Mutating an antibody against a bacterial dehydratase subunit

The target is a bacterial beta-hydroxyacyl-[acyl-carrier-protein] dehydratase subunit: MNSGDTLTLELPKVTRSTLALYAGASGDHNPVHIDIDACTAVGIPDVFAHGMLSMAYLGRLLTNYVAQERIRSYNVRFSAITPVNSTPSCTGTVVKVENGLAHLDLTVTLPDGTVTLQGSAVVTAN

The starting antibody Fv, with heavy (HC) and light (LC) chains each numbered sequentially: VH: QVQLVQSGAEVKKPGASVKVSCKAFGYTFTDYVMHWVRQAPGQGLEWVGWIFPESGRTNYAQKFQGRVTMTRDTSISTAYMELSRLRSDDTAVYYCARSIGYDGTLDIWGQGTMVTVSS VL: DIQMTQSPSSVSASVGDRVTIACRASESLGPRLNWYQQRPGKAPQLLIYAADVLQSGVPSRFSGSGSGTDFTLTINSLQPEDFATYYCQQGMLAPITFGGGTKLEIK

Modelled complex:
């Protein structure tokens, strides 16, 4: 990996079915991710993705480009909600390579440019 | 270009109603929550409520519950806020603002509509 | 309701100065705090969301920090066009609430 290299992953639309299946698989059954009537009851317009789902997609970005054993650190921070039916994009940029380690900035963005997740990773350069 | 264009200034007597419109341009109107925020002269910002144009679902601040109605017409990409039983302390600039999510991050604002309530 | 307290209510500063505006929430927001600029006679404009993410087109002299209940907006190297009122805002829980505003006056 070299400074300025980019990593990309385009994601399918996050459908209501995707959220229901993820709730089952993850064990995060918070109804705000599944049930619009529950959302309405607490003043939320519609269901939205689990933060952990976006984190999993950003993890898949990394493993699409590097073997899992090369990942030394991976940190993420949530910036915005991902509404149902959004089509997110994952992007990584190698910002420096030092001492055999590549340092990446990671983001998840929506088509309108909204940043929903920010992160960083350190991977072995080879 | 993404923008919100509001209807013109209104002068009303106490007890009347006002209906302010907000027309969206340059984006898919039904994808974004529309908020209404008001600002009395020389004062700060006060949230009135939101409407989700896709569903027509609404949420109103308790202060306005029973006096405000938010509607939309998706065929012309227009949101409306109607405030009834007006009183002098309803005098304010009323803004519509689009949210980039469900958490009230208001990225595009209309120009504002001055509503004056006086005897 | 989540109360948003801004300080100071006003500040005078010179071009080139660094200005810091504080915002405190009555409950933890995590990082979910927004900042707006309102120039006289104009609608507010989004500057920063999620405490520290700059909105597209916002100059890099603006920055945000904080998490939980305590947040700051910083303007590095103040410019004449930064004369405005600044508002913090939470949208985590209805009703959506704003801070009382900080009026920035340029000497």
């Amino acid at each position: 990996m070299n400074s300025g290299d980019t990593l990309t992953l385009e994601l399918p639309k996050v459908t209501r079915s995707t959220l229901a299946l993820y709730a089952g698989a993850s064990g995060d059954h918070n109804p705000v991710h599944i049930d619009i009537d529950a959302c309405t009851a607490v003043g939320i317009p519609d269901v939205f993705a689990h933060g952990m789902l976006s984190m999993a997609y950003l993890g898949r970005l990394l493993t699409n480009y590097v073997a899992q054993e090369r990942i030394r650190s991976y940190n993420v921070r949530f910036s915005a909600i991902t509404p149902v039916n959004s089509t997110p994009s994952c992007t990584g940029t190698v910002v420096k390579v030092e001492n055999g380690l590549a340092h990446l900035d990671l983001t998840v963005t929506l088509p309108d440019g909204t940043v929903t997740l920010q992160g960083s990773a350190v991977v072995t350069a080879n | 270009q993404v923008q919100l264009v509001q209807s013109g200034a209104e002068v009303k007597k106490p007890g009347a109603s006002v209906k302010v419109s907000c027309k969206a341009f340059g984006y898919t109107f039904t994808d974004y929550v529309m908020h209404w925020v008001r600002q009395a002269p020389g004062q700060g910002l006060e949230w009135v409520g939101w409407i989700f144009p896709e569903s027509g679902r609404t949420n109103y601040a308790q202060k306005f519950q029973g006096r405000v109605t938010m509607t939309r017409d998706t065929s012309i990409s227009t949101a409306y806020m109607e405030l009834s039983r007006l009183r002098s302390d309803d005098t304010a600039v009323y803004y519509c603002a689009r949210s980039i999510g469900y958490d009230g991050t208001l990225d595009i604002w209309g120009q504002g509509t001055m509503v004056t309530v006086s005897s | 309701d989540i109360q948003m307290t801004q300080s100071p209510s006003s500040v005078s500063a010179s071009v080139g100065d660094r200005v810091t505006i504080a915002c405190r929430a009555s409950e933890s927001l995590g990082p979910r705090l927004n900042w707006y600029q309102q120039r006289p006679g104009k609608a507010p404009q989004l500057l920063i969301y999620a405490a520290d993410v700059l909105q597209s087109g916002v100059p890099s002299r603006f920055s945000g920090s904080g998490s939980g209940t305590d947040f700051t907006l910083t303007i590095n190297s103040l410019q004449p066009e930064d004369f405005a009122t600044y508002y913090c805002q939470q949208g985590m829980l209805a009703p959506i609430t704003f801070g009382g505003g900080t009026k920035l006056e340029i000497k």

All structures and outcomes here are computed predictions, not experimental measurements.

1. Is it worth putting arginine in place of HC Ile100 and tryptophan in place of LC Pro31? Not for binding; little change is expected. HC Arg100 packs against target Thr114 as isoleucine does and adds a hydrogen bond to it. Despite its size, LC Trp31 only grazes target Arg77, much like proline. The starting design remains the parent, the best so far, on which the next trial builds.

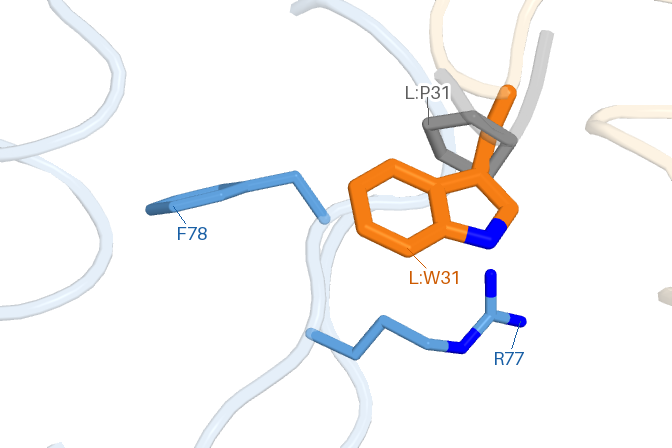
Tryptophan (orange) in place of LC Pro31 (gray), with target Arg77 and Phe78 (blue). Dashes in these pictures mark polar contacts in a single prediction; a bond that most other predictions lack is treated as absent in the text.

2. What do tyrosine in place of HC Ile100 and glutamine in place of LC Val53 do to binding? They are predicted to weaken it greatly. In the parent, HC Ile100 rests on target Thr114, and LC Val53 brushes target Ser79, Val115 and Gln118. The variant cannot be placed reliably on the target, so contacts cannot show which mutation does the harm. Neither is kept.

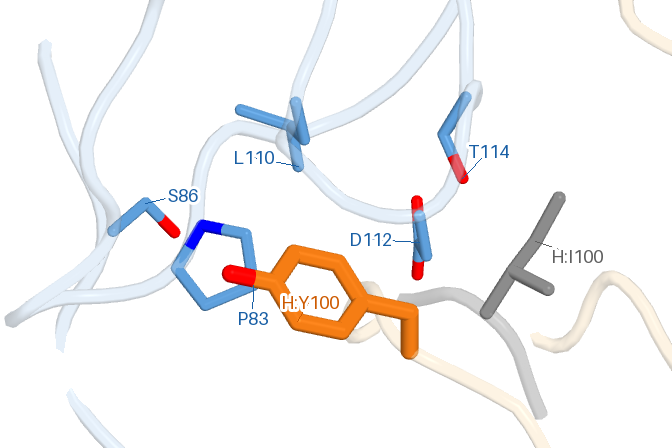
Tyrosine in place of HC Ile100, overlaid on the parent's pose near target Pro83, Asp112 and Thr114.

3. Is the variant with valine in place of HC Trp50 and leucine in place of HC Tyr102 a stronger binder than the parent? No, it is predicted to be far weaker. Both original rings lie against target Ile44 and Pro45. HC Trp50 also hydrogen-bonds to the backbone of target Gly43, while HC Tyr102 reaches target Asp46, Phe48, Ile81 and Pro83. Smaller aliphatic side chains probably cannot cover this surface, though the variant's pose is uncertain. The parent stays.

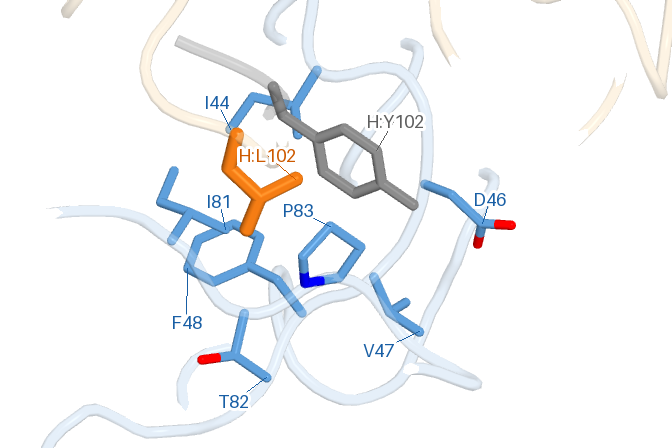
Leucine in place of HC Tyr102, overlaid on the parent's pose near target Ile44, Phe48 and Ile81.

4. Are methionine in place of HC Val33 and glutamate in place of LC Asp52 tolerated without loss of affinity? No, predicted affinity falls sharply, and both are dropped. HC Val33 sits against target Pro45, and LC Asp52 forms a salt bridge with target Arg77. Both replacements keep the chemical character but add length, which suggests a tight fit at one site or both. There is no dependable pose to confirm this.

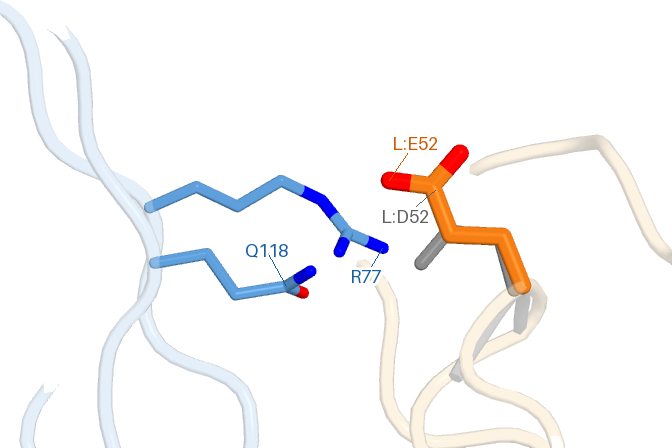
Glutamate in place of LC Asp52, overlaid on the parent's pose near target Arg77 and Gln118.

5. How do tyrosine in place of HC Phe52 and valine in place of HC Ile100 affect binding strength? Modelled strength is essentially unaffected. HC Tyr52 keeps the contact with target Pro45 and extends to Asp46, while HC Val100 still meets target Thr114. HC Tyr102 gains a hydrogen bond to the backbone of target Val47. The added contacts bring no evident benefit, and the parent is retained.

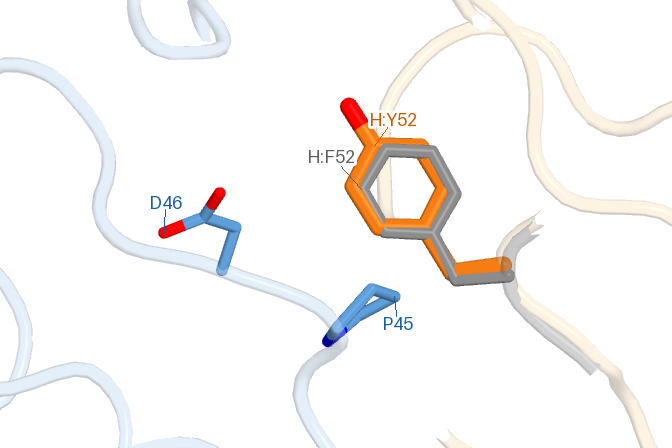
Tyrosine in place of HC Phe52, with target Pro45 and Asp46.

6. Do alanine in place of HC Ser99 and serine in place of HC Asp107 weaken or strengthen the association? They strengthen it in the prediction, and this variant becomes the parent. Neither CDR-H3 position touches the target consistently, before or after. Elsewhere, HC Arg57 loses its salt bridge to target Asp37, and LC Ala50 its backbone hydrogen bond to target Arg77. The contacts do not explain the gain; an effect on loop shape is one possibility.

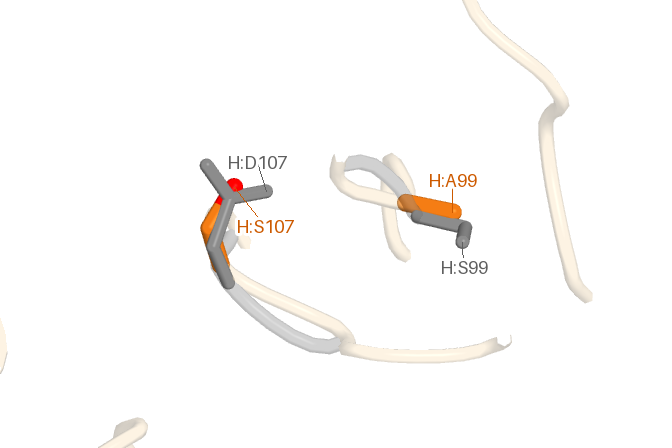
Alanine in place of HC Ser99 and serine in place of HC Asp107, with no target residue near enough to draw.

7. Is it worth putting serine in place of HC Ile100, leucine in place of HC Tyr102 and methionine in place of LC Pro31? Probably not; binding is predicted to fall, so the parent stands. HC Ser100 still meets target Thr114, and LC Met31 only skims target Arg77. HC Leu102 loses the ring's contacts with target Ile44 and Ile81, a plausible cost that this trial does not isolate. Target Asp112 also trades a hydrogen bond from HC Tyr32 for a salt bridge with HC Arg98.

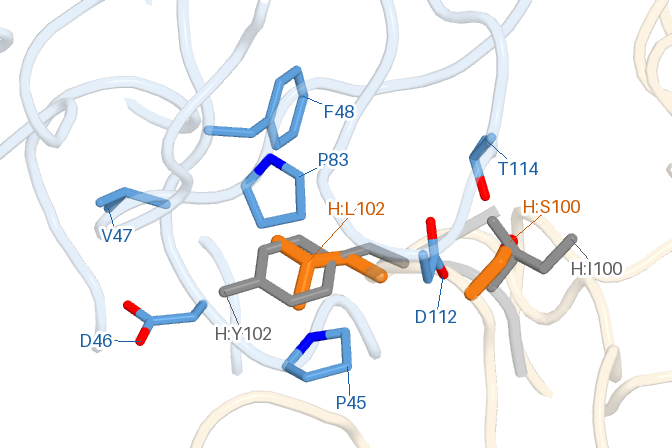
Leucine in place of HC Tyr102 and serine in place of HC Ile100, with target Phe48, Pro83 and Thr114.

8. What happens to binding with glycine in place of HC Asn59 and leucine in place of both LC Arg32 and LC Asp52? It is predicted to weaken severely, and the variant is discarded. In the parent, HC Asn59 grazes target Gly43, and LC Arg32 has no lasting target contact. Leucine cannot reproduce the salt bridge from LC Asp52 to target Arg77, making that mutation the natural suspect, but with no trustworthy pose the cause stays open.

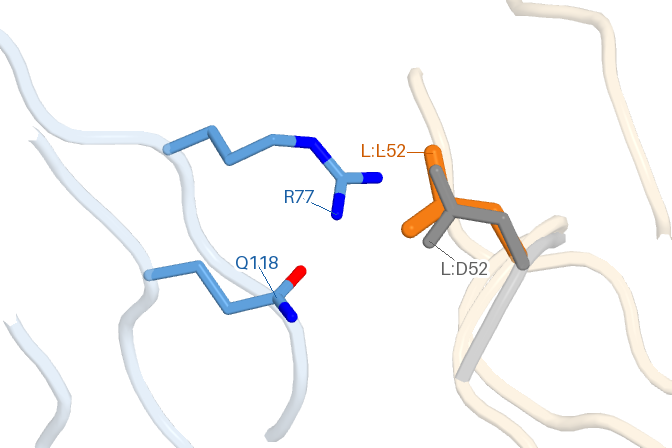
Leucine in place of LC Asp52, with target Arg77 and Gln118.

9. Does the variant with isoleucine in place of LC Val53 and leucine in place of LC Ala94 bind more strongly than the parent? Yes, it is predicted to, and both mutations carry forward. In CDR-L2, LC Ile53 keeps valine's contact with target Val115 and also packs against Gln118. In CDR-L3, LC Leu94 reaches target Gly43, where alanine makes no steady contact. The larger hydrophobic side chains probably fill spare room, though their shares of the gain are unknown.

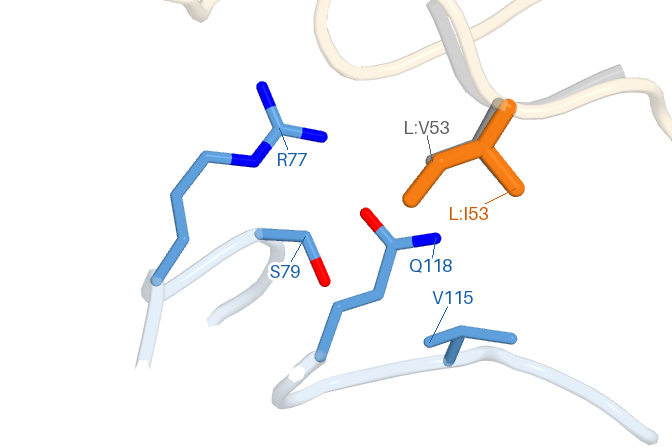
Isoleucine in place of LC Val53, with target Ser79, Val115 and Gln118.

10. Does affinity survive arginine in place of HC Tyr32, tyrosine in place of HC Arg57 and serine in place of LC Tyr49? No, a large loss is computed, and none is kept. Each original makes a hydrogen bond: HC Tyr32 to target Asp112, HC Arg57 to target Thr40, and the framework residue LC Tyr49 to the backbone of target Val115. The replacements can also form hydrogen bonds, so reach and geometry may be the problem, but the variant's placement is too uncertain to tell.

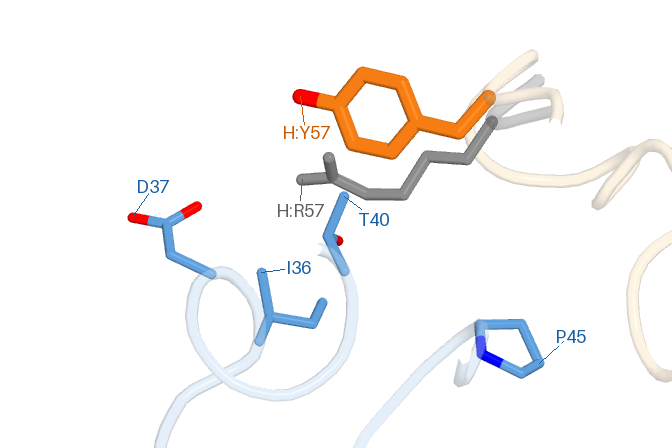
Tyrosine in place of HC Arg57, overlaid on the parent's pose near target Ile36, Asp37 and Thr40.

11. What is the impact of tryptophan in place of HC Asp103 and valine in place of LC Pro31? Predicted binding strength decreases, leaving the parent unchanged. HC Asp103 nestles against target Ala80 and Ile81 and hydrogen-bonds to the latter's backbone. Tryptophan gives this up for contact with target Ile44. Since LC Val31 touches the target as lightly as proline does, losing the small hydrogen-bond acceptor is the likelier cause.

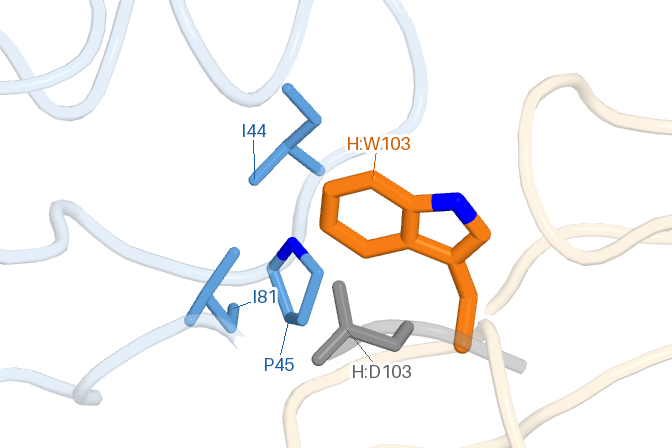
Tryptophan in place of HC Asp103, with the parent overlaid on the new pose near target Ile44, Pro45 and Ile81.

12. Do tyrosine in place of HC Glu54, lysine in place of HC Ile100 and histidine in place of LC Pro31 weaken or strengthen the association? They are predicted to strengthen it, giving a new parent. HC Tyr54 only brushes the target but removes a negative charge beside target Asp46. HC Lys100 adds a hydrogen bond to target Thr114, and LC His31 turns a glancing contact with target Arg77 into packing and a hydrogen bond. HC Phe52 now reaches target Asp46, and HC Arg57 regains target Ile36 and its salt bridge to Asp37. A similar bond to target Thr114 brings no gain in trial 1, so charge relief or the histidine may matter more, though neither is tested alone.

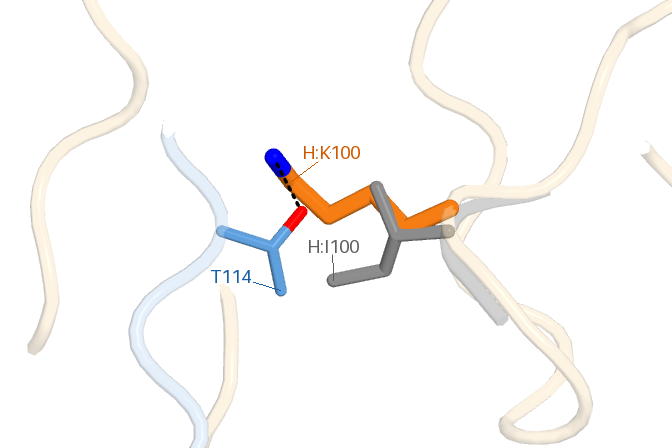
Lysine in place of HC Ile100, with target Thr114.

13. Are serine in place of LC Ile53 and threonine in place of LC Leu94 worth adopting? Probably not; a steep fall in binding is predicted, so the parent stays. These smaller, polar side chains lose target Val115 and only graze target Gln118 and Gly43, supporting the packing explanation of trial 9. The hydrogen bonds from HC Tyr32 to target Asp112 and from HC Asp103 to target Ile81 also disappear.

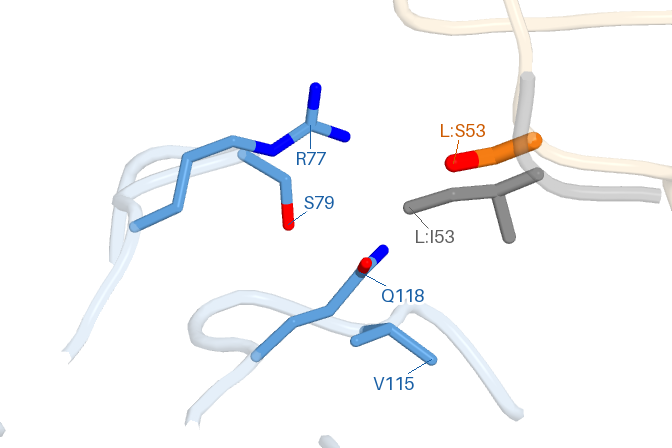
Serine in place of LC Ile53, with target Ser79, Val115 and Gln118.

14. What do tyrosine in place of HC Phe52 and asparagine in place of HC Lys100 do to binding? Nothing notable; predicted binding holds steady, and the parent is kept. Either ring covers target Pro45 and Asp46, so the hydroxyl again seems dispensable. HC Asn100 loses the packing against target Thr114 but keeps a hydrogen bond, suggesting that lysine's charge is not essential.

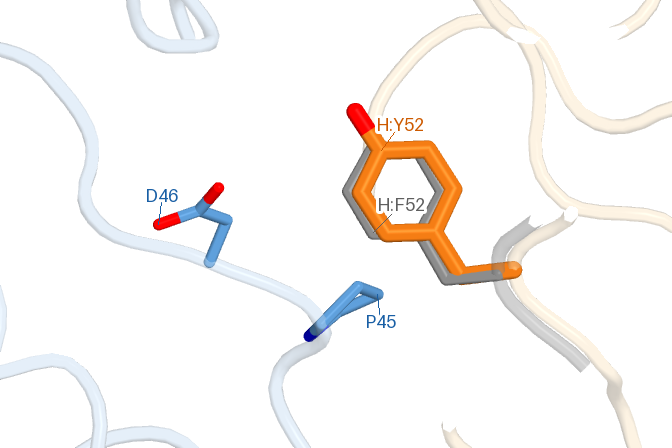
Tyrosine in place of HC Phe52, beside target Pro45 and Asp46.

15. Is binding stronger with asparagine in place of HC Lys100, isoleucine in place of HC Gly101 and glutamate in place of LC His31? No, it is modelled as far weaker, and the variant is set aside. HC Asn100 keeps the bond to target Thr114, and LC Glu31 forms a salt bridge with target Arg77. Where glycine merely skims target Pro83, HC Ile101 presses against target Ala80 and Thr114. Meanwhile HC Asp103 loses its hold on target Ala80 and Ile81, perhaps displaced by the added bulk in its loop.

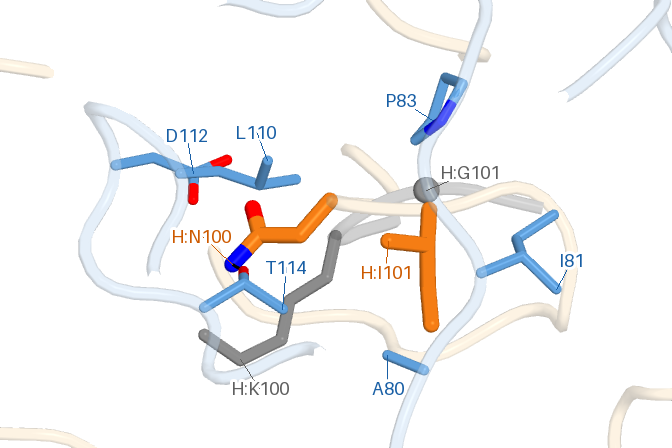
Asparagine in place of HC Lys100 and isoleucine in place of HC Gly101, with target Ala80, Asp112 and Thr114.

16. Are phenylalanine in place of HC Tyr32 and leucine in place of HC Gly101 tolerated? No, much of the predicted affinity is lost, and neither is kept. Without the hydroxyl, HC Phe32 cannot hydrogen-bond to target Asp112. HC Leu101 gains packing against target Pro83 and Leu110, but HC Asp103 again lets go of target Ala80 and Ile81. The repetition suggests that the loop needs glycine's small size or flexibility.

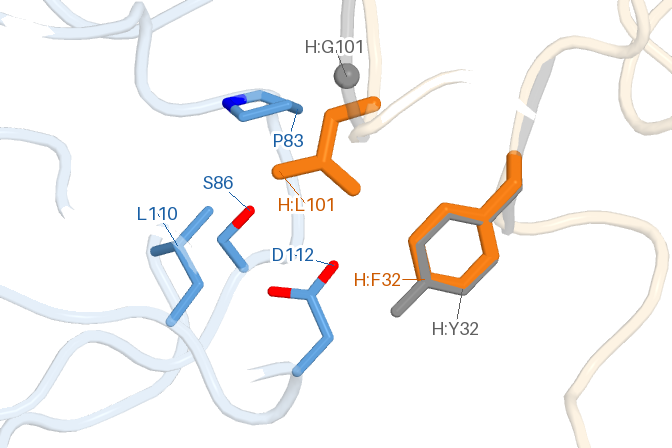
Leucine in place of HC Gly101 and phenylalanine in place of HC Tyr32, with target Pro83, Leu110 and Asp112.

17. Does leucine in place of both HC Tyr32 and HC Tyr102 weaken or strengthen the association? It is predicted to weaken it greatly, so the parent remains. No reliable pose emerges. Leucine offers neither the hydroxyl that bonds to target Asp112 nor the broad ring that spans target Ile44 to Pro83, and both losses may contribute.

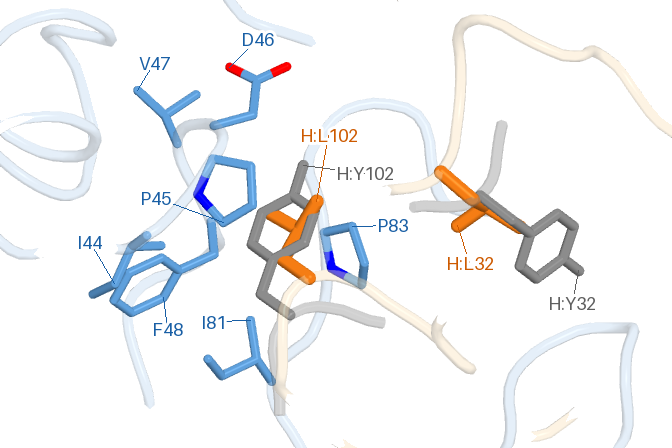
Leucine in place of HC Tyr102 and HC Tyr32, overlaid on the parent's pose near target Ile44, Phe48 and Ile81.

The best design overall comes from trial 12 and is predicted to bind far better than the start, with a confidently modelled interface. It carries HC Tyr54, Ala99, Lys100 and Ser107, and LC His31, Ile53 and Leu94.

Its sequence: VH: QVQLVQSGAEVKKPGASVKVSCKAFGYTFTDYVMHWVRQAPGQGLEWVGWIFPYSGRTNYAQKFQGRVTMTRDTSISTAYMELSRLRSDDTAVYYCARAKGYDGTLSIWGQGTMVTVSS VL: DIQMTQSPSSVSASVGDRVTIACRASESLGHRLNWYQQRPGKAPQLLIYAADILQSGVPSRFSGSGSGTDFTLTINSLQPEDFATYYCQQGMLLPITFGGGTKLEIK

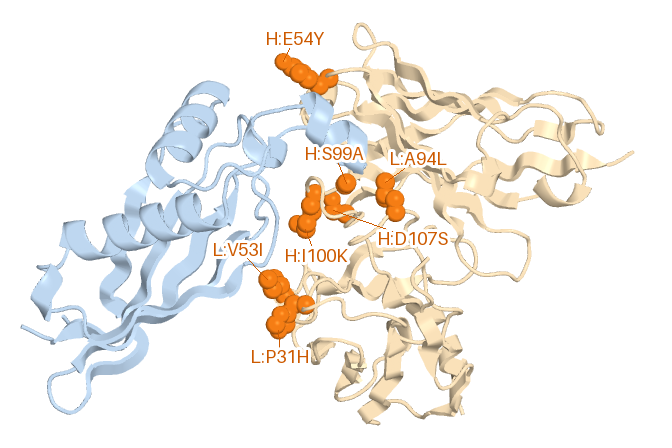
The final complex, with the target pale blue, the binder pale orange and the side chains changed from the start as orange spheres.

The predictions favor aromatic side chains at HC 50, 52 and 102 over the target loop around Pro45, with compact HC Val33 alongside. They also favor sizeable aliphatic residues at LC 53, against target Val115 and Gln118, and at LC 94, against target Gly43. The preferred polar pairings are HC Tyr32 with target Asp112, HC Arg57 with target Asp37 and Thr40, and LC Asp52 and His31 with target Arg77. HC Asp103 and LC Tyr49 hold the target backbone at Ile81 and Val115, respectively. HC 100 accepts several side chains beside target Thr114, although variants containing tyrosine or serine there fare worse. HC Ala99 and Ser107 are favored as a pair despite making no steady contact.

The predictions discourage bulk at HC 101 or 103, leucine at HC 102, small polar residues at LC 53 and 94, and probably an acid at HC 54 beside target Asp46. Because every trial combines mutations, each preference for a single position remains an inference.